Minibinder design against ribosome-binding factor A

The binder covers a surface of ribosome-binding factor A from Bacteroidota made of exposed β-strands, neighbouring loops and flanking helices. Hydrophobic and small polar side chains share this surface with scattered charges. The starting design, a three-helix minibinder of 82 residues, meets it with its first and third helices. All structures and effects on binding described here are computed predictions, not laboratory measurements.

Target: MDATRQNKIDRLIQKVLGEIFQLKSRSLFDGAMITVTRVNVTKDLSLARVYLSLFATKDQQALIVKIKASSKEIKRELAAKVKNQLRLMPELEYFLDDSLDYIENIDKLLKQ

Starting design: SKEAEEEIKIEQGILAKKLKKSLKNYIKAFRSDEEKAKIRKELKKLLKKIEEFEKMEGLSPKMKRFLEILKIHADQKLSVLQ

A model of the two together, with the target as the first chain:
């Protein structure tokens, strides 16, 4: 699979997963704001690495565990929504994107 | 100078915290159509402020990434309110 196709698939998965997380926020994730910030699929489409920014949650680690526990349901919904564009659905692997926590590090540096 | 760089970093950090706090205030559940419309308006203002911030000189790569992610969150919330 060439890089242009990979980038298109990356953006497709990012968009659709973002919509899925919006819909599931209240019912499964306690109203936390979950944003897909980046997706990287492998060339063979066996794996999609999904980077999540988690906002308005008291415990990011507990939330990422809950998201991973829901992965089968999330993958099923993703597959249904993109079936006309992707015949094979990659496994999903979730990673925390802590870029919004950067500002807390600046506070520590400025105070010290 | 090193002192001038430190002052710019402090000012950018204060602004970034203010924008993040503003976003946090706007993701609360709304109780009425009037509150929904107000939140949509405030999110549009926030996006404009983020875009103005992105145009500043001297932004570190980490600050640029912070603003990008903050903008993605704000856009996502705005789309849910439409």
């Amino acid at each position: 699979m060439d890089a242009t196709r990979q980038n298109k698939i990356d953006r497709l998965i990012q968009k659709v997963l973002g919509e899925i997380f919006q819909l599931k926020s209240r019912s499964l994730f306690d109203g936390a704001m979950i944003t897909v910030t980046r997706v990287n699929v492998t060339k063979d489409l066996s794996l999609a690495r999904v980077y999540l920014s988690l906002f308005a949650t008291k415990d990011q680690q507990a939330l990422i565990v809950k998201i991973k526990a829901s992965s089968k349901e999330i993958k099923r919904e993703l597959a249904a929504k993109v079936k006309n564009q992707l015949r094979l659905m990659p496994e999903l692997e979730y990673f925390l994107d802590d870029s919004l926590d950067y500002i807390e590090n600046i506070d520590k540096l400025l105070k010290q | 100078s090193k002192e001038a760089e430190e002052e710019i970093k402090i000012e950018q950090g204060i602004l970034a915290k203010k924008l993040k706090k503003s976003l946090k205030n706007y993701i609360k559940a709304f109780r009425s159509d009037e509150e929904k419309a107000k939140i949509r308006k405030e999110l549009k203002k926030l996006l404009k402020k983020i875009e103005e911030f992105e145009k500043m000189e001297g932004l570190s790569p980490k600050m640029k990434r912070f603003l990008e992610i903050l903008k993605i969150h704000a856009d996502q919330k705005l789309s849910v309110l439409q």

The first variant makes four substitutions in binder helix 3: M63→I, F66→E, I69→E and V80→A. M63 originally touches target Y102, F66 lies against L100 and I103, I69 against T37 and L100, and V80 against Q22. The variant ranks far worse than the starting design and is dropped. It cannot be placed reliably on the target. Putting two carboxylates beside the hydrophobic target L100 is a likely cause, though no substitution is tested alone.

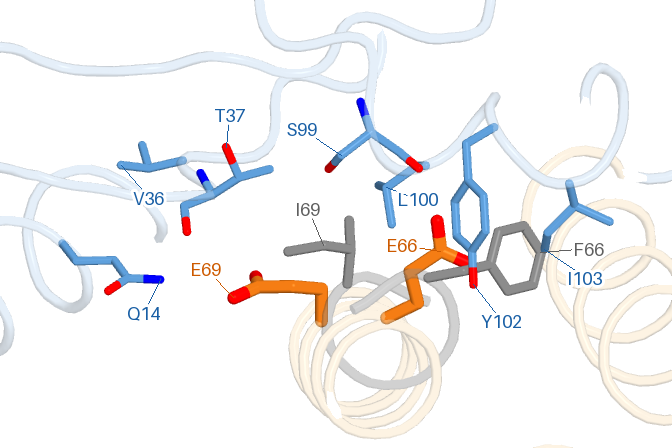
Binder I69→E and F66→E near target T37, L100 and I103, with old side chains gray, new ones orange and target residues blue. Throughout, dashed lines are the polar contacts of just the one model drawn; the text counts only contacts that most of the models share.

Next come S60→M and Q76→F. Binder S60, in a loop, grazes target Y102, while binder Q76 touches target Q22 and T35 and hydrogen-bonds to the backbone of I34. The pair is predicted to be neutral and is not kept. M60 stays at the fringe of target Y102, and F76 rests on target G18 and Q22. Packing by the ring may offset the lost hydrogen bond.

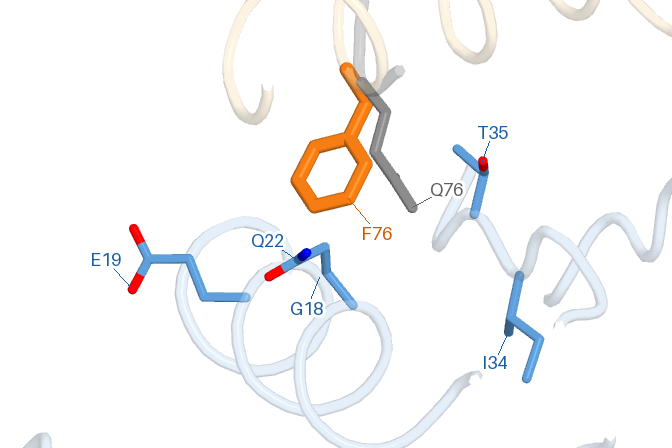
Binder Q76→F with target G18, Q22, I34 and T35.

Another variant combines K17→N, K24→H, F66→R and V80→M. In helix 1, K17 touches target I103 and forms a salt bridge with D107, and K24 lies against target F55. F66 covers target L100 and I103, and V80 meets target Q22. Predicted binding is weaker, so the starting design stays. No dependable pose emerges, but the charge of R66 plausibly suits that hydrophobic patch poorly.

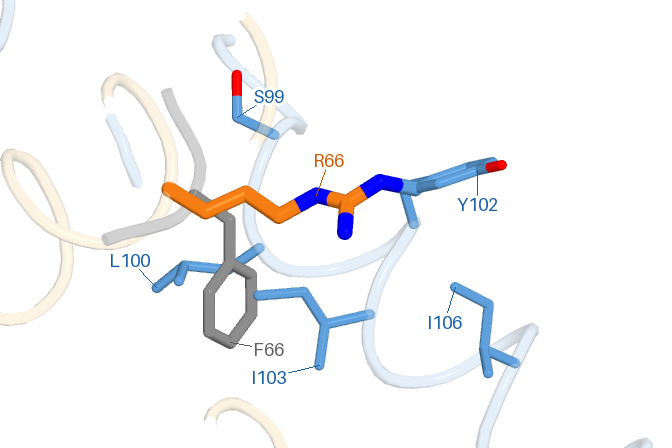
Binder F66→R beside target L100, Y102, I103 and I106.

I27→V shortens a helix 1 side chain that touches target M33, and R65→K replaces a helix 3 arginine salt-bridged to target D97. Together they rank better, and this becomes the best design so far. V27 contacts target F55 and A56 as well as M33, whereas K65 only brushes target D97 and S99. The smaller valine may let helix 1 settle closer, although its contribution cannot be separated from the lysine's.

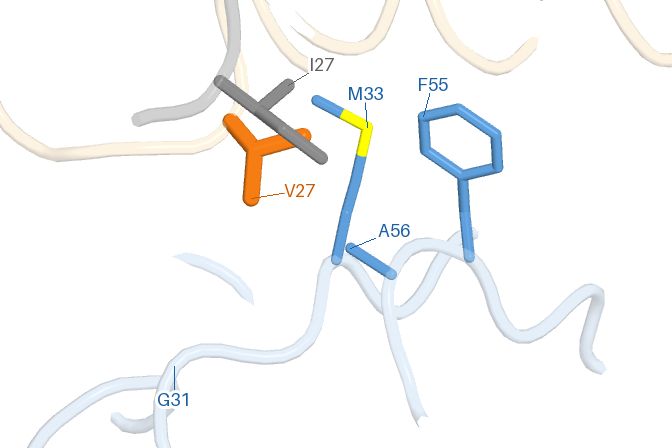
Binder I27→V among target M33, F55 and A56.

On this background, K17→E reverses the charge of a residue touching target I103 and paired with D107, and K24→G removes a side chain lying on target F55. Predicted affinity is about unchanged, and neither is carried forward. E17 still touches target I103, but G24 hardly reaches F55. The salt bridge to D107 disappears, as does one between binder K20 and target E104, suggesting that these charge pairs add little.

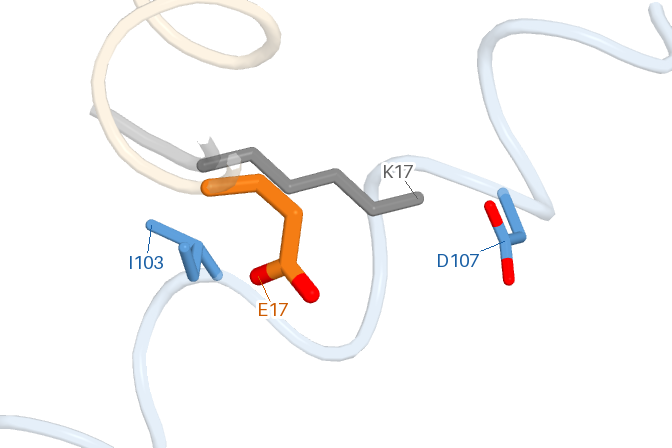
Binder K17→E with target I103 and D107.

The next variant carries L19→I, K24→R, I72→L and K77→M. Binder L19 has no persistent target contact, K24 meets target F55, I72 meets T35 and T37, and K77 meets M33. The set is expected to hurt and is discarded. I19 remains off the interface, R24 and M77 keep the old partners, and L72 retains target T37 but loses T35. Binder I69 also loses target D97 and S99. Helix 3 may fit less closely, but the contacts identify no single cause.

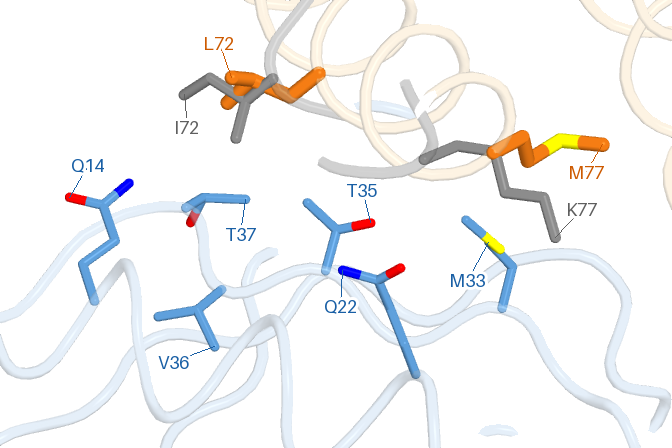
Binder I72→L and K77→M near target Q22, M33, T35 and T37.

K17→N, R31→L, I69→R and K77→D are tried together. Binder K17 contacts target I103 and D107, and binder R31 sits near the like-charged target R26. I69 nestles among target T37, D97, S99 and L100, and K77 touches target M33. Predicted affinity falls sharply, and the best design so far stands. With no reliable pose, one can only suspect that a long, charged arginine fits badly in the space that I69 fills.

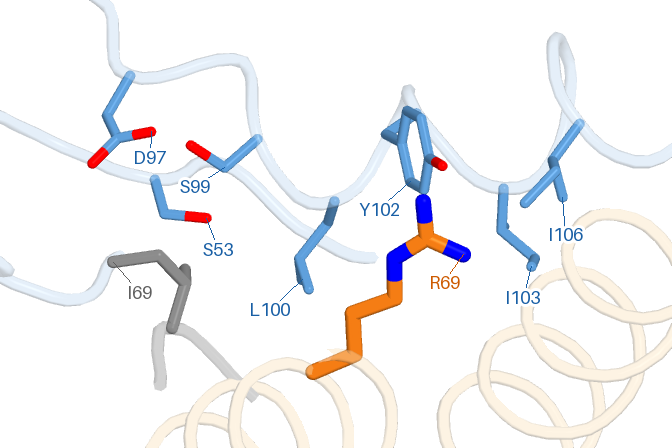
Binder I69→R, overlaid on the earlier design's pose, with target D97, S99 and L100.

K77→M alone changes the helix 3 lysine that lies against target M33. It is predicted to be deleterious and is not kept. M77 leaves M33 and only skims target Q22, and the binder shifts. Despite some new contacts, binder K17 loses its salt bridge, and binder K20 loses both target F55 and its hydrogen bond to the L100 backbone. Methionine might seem a natural partner for target M33, but here it appears to favor a poorer overall placement.

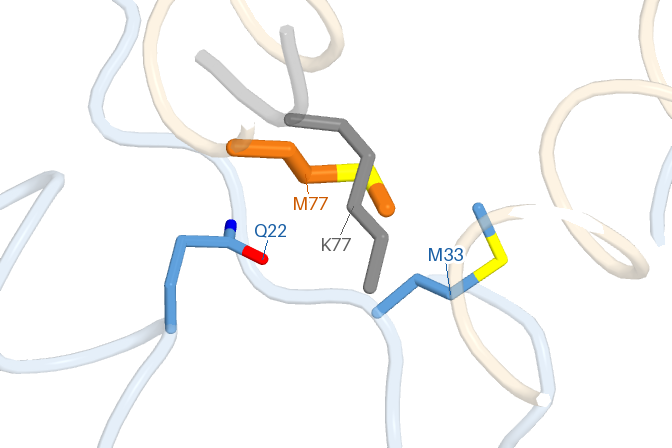
Binder K77→M with target Q22 and M33.

The following variant introduces L23→R, K65→N, Q76→W and K77→Q. Binder L23 lies on target M33 and F55, K65 brushes D97 and S99, and K77 touches M33. Binder Q76 hydrogen-bonds to the target backbone at G18, I34 and V36. Predicted binding is far weaker, and the variant is set aside without a trustworthy pose. Charge against target M33 and F55 could be responsible, as could the bulk of tryptophan at binder position 76.

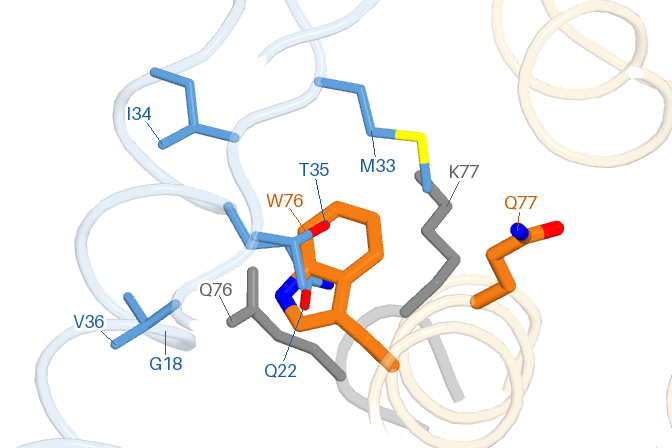
Binder Q76→W and K77→Q near target G18, Q22, M33, I34 and V36.

K20→M and H73→Y alter both contacting helices. K20 touches target F55 and I103, hydrogen-bonds to the L100 backbone and pairs with E104. H73 touches target M33, F55 and L100 and hydrogen-bonds to T35 and S53. Predicted affinity rises, and both substitutions are carried forward. The binder moves, placing M20 on target M33 and F55, while Y73 lies along target Q22, M33, I34 and T35 and hydrogen-bonds to Q22 through its own backbone. Methionine probably suits its nonpolar neighbours, and the larger ring may encourage the new placement, but neither is isolated.

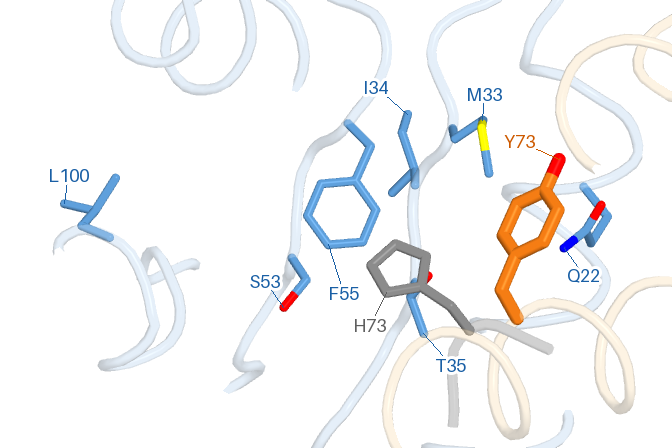
Binder H73→Y with target Q22, M33, T35, S53 and F55.

M20→K is then combined with K62→G, F66→M and K77→M. M20 touches target M33 and F55, K62 contacts Y102, F66 lies against F55, Y102 and I106, and K77 now hydrogen-bonds to Q22. This variant ranks far worse and is dropped. Its placement is too uncertain to read contacts from. Returning a charge to position 20 while removing the polar group at 77 may undermine the shifted arrangement.

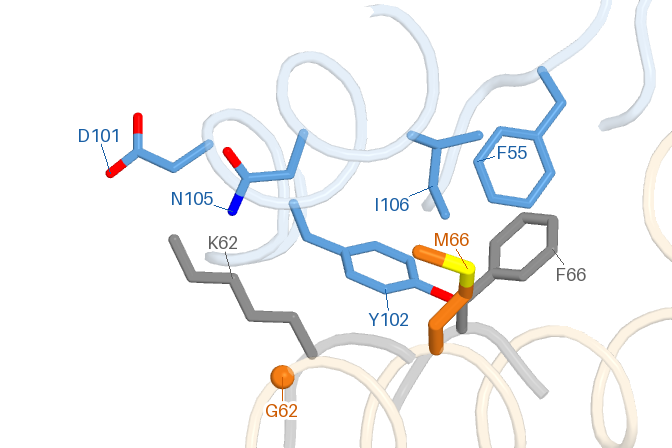
Binder F66→M and K62→G, overlaid on the earlier design's pose, near target F55, Y102 and I106.

K77→E, made alone, reverses the charge of the residue that touches and hydrogen-bonds to target Q22. The substitution is predicted to be beneficial and joins the best design so far. E77 keeps both interactions, and binder Y73 and Q76 gain hydrogen bonds to the same glutamine. A carboxylate can accept a hydrogen bond from the glutamine amide, so it may organize a polar cluster there, which methionine at this position is poorly equipped to do.

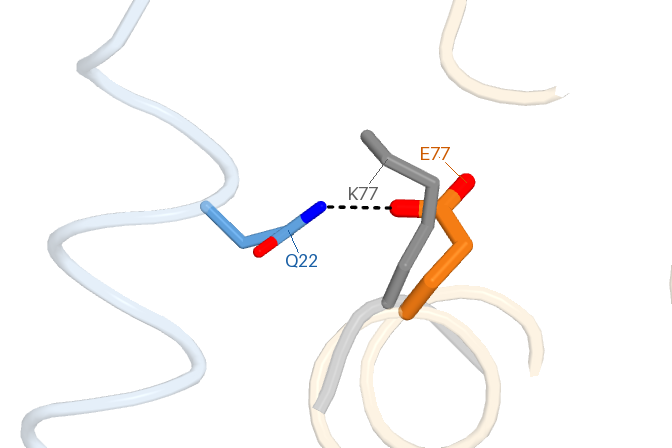
Binder K77→E beside target Q22.

The next substitutions are D33→G and E35→S in a binder loop, E51→D in helix 2 and S79→A in helix 3. Only S79 has a consistent target contact, touching and hydrogen-bonding to E19. The set is expected to help and is kept. A79 still touches target E19, without the hydrogen bond, and the pose shifts again. Binder F30 gains target S25 and R26, while binder M20 trades target M33 for I106. Contacts at the substituted positions do not explain the gain, which may be indirect.

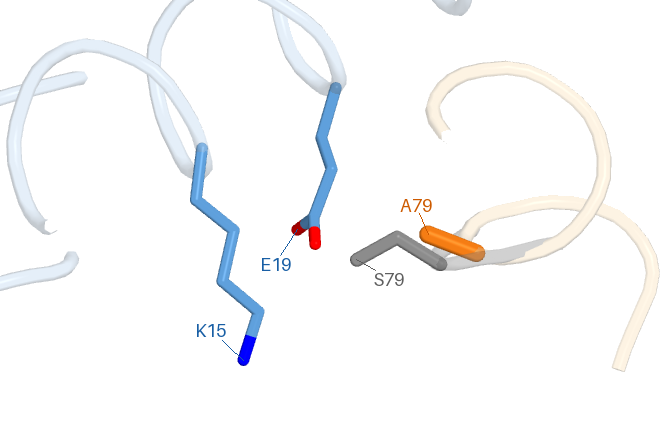
Binder S79→A with target K15 and E19.

G13→K, R31→Q, M63→V and F66→M follow. Binder G13 and M63 make no lasting target contact, binder R31 hydrogen-bonds to the backbone of target G31 and A56, and F66 lies on target F55, L100 and I106. Predicted binding is stronger, and all four are retained. K13 and V63 lightly touch the target around L110, Q31 preserves the hydrogen bonds, and M66 fits among target L100, Y102, I103 and L109. Flexible methionine may follow this patch more closely, and glutamine removes a positive charge near target R26, but the credit cannot be divided.

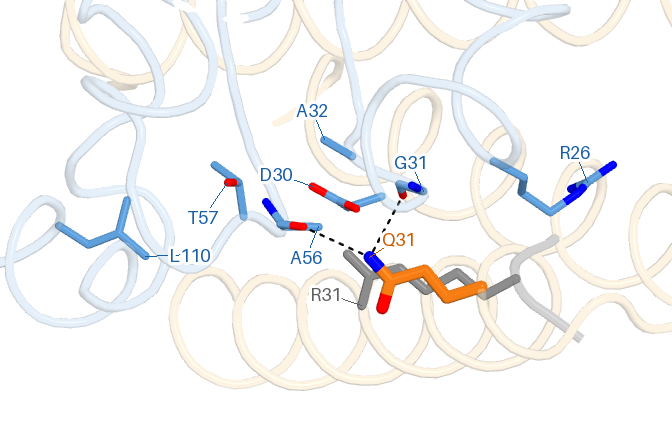
Binder R31→Q near target R26, G31 and A56.

Another variant makes F30→Y, I72→K, Y73→M and Q76→Y. F30 lies against target S25, R26 and G31, and I72 against T35. Y73 covers target M33 and T35 and hydrogen-bonds to Q22, while Q76 bonds to the target backbone at I34 and V36. The combination is predicted to be strongly deleterious and is rejected. No credible pose results, perhaps because three side chains around target T35 change at once, two of them hydrogen-bonding groups.

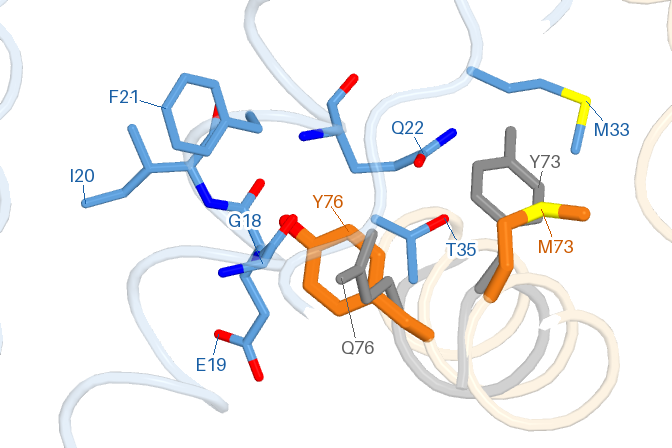
Binder Q76→Y and Y73→M, overlaid on the earlier design's pose, with target G18, Q22, M33 and T35.

A16→Y, V63→L, Y73→W and E77→Y each enlarge a side chain. A16 and V63 graze target I106 and L110, while Y73 and E77 both touch and hydrogen-bond to target Q22. Predicted affinity falls steeply, and the variant is not kept. Y16 reaches target I106, and the L63 backbone bonds to target Y102. W73 still lies on target M33 and T35, and Y77 on Q22, but both hydrogen bonds to Q22 are gone. Binder M20 and L70 also lose target I103. The added bulk seems to cost both polar pairing and close packing.

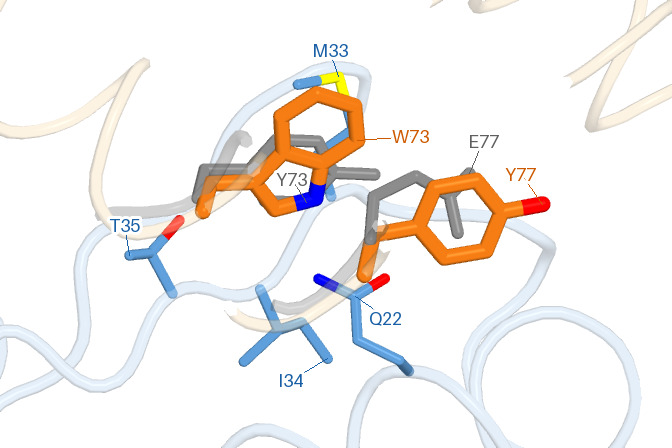
Binder Y73→W and E77→Y with target Q22, M33, I34 and T35.

The overall best design ranks far better than the start, and its interface is predicted with confidence. It carries G13→K, K20→M, I27→V, R31→Q, D33→G, E35→S, E51→D, M63→V, R65→K, F66→M, H73→Y, K77→E and S79→A.

Final design: SKEAEEEIKIEQKILAKKLMKSLKNYVKAFQSGESKAKIRKELKKLLKKIDEFEKMEGLSPKVKKMLEILKIYADQELAVLQ

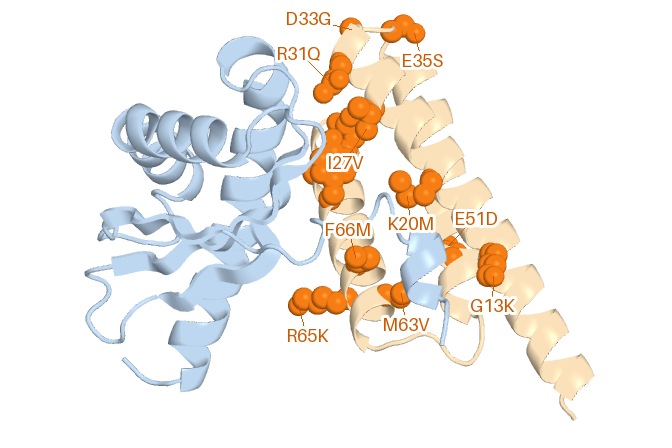
The final complex, with the target pale blue, the binder pale orange and side chains that differ from the start as orange spheres.

The predictions favor a binder that covers two hydrophobic areas with nonpolar side chains. Binder M20, M66, I69 and L70, with F53 from helix 2, cover the target stretch from L100 to L110. Binder L23, Y26 and V27 cover target M33, F55 and A56. Beside these areas, the favored side chains make hydrogen bonds: tyrosine at binder position 73 and glutamate at 77 to target Q22, and glutamines at 31 and 76 to the target backbone, although phenylalanine at 76 is tolerated in the starting design. Of the retained substitutions, only K77→E is shown to help the prediction on its own.

The predictions disfavor methionine at binder position 77, and they disfavor combinations that put charge at 23, 66 or 69 or replace the partners of target Q22 with bulkier rings. The starting salt bridges appear dispensable, so predicted binding seems to depend more on close nonpolar packing and well-placed hydrogen bonds than on pairing charges.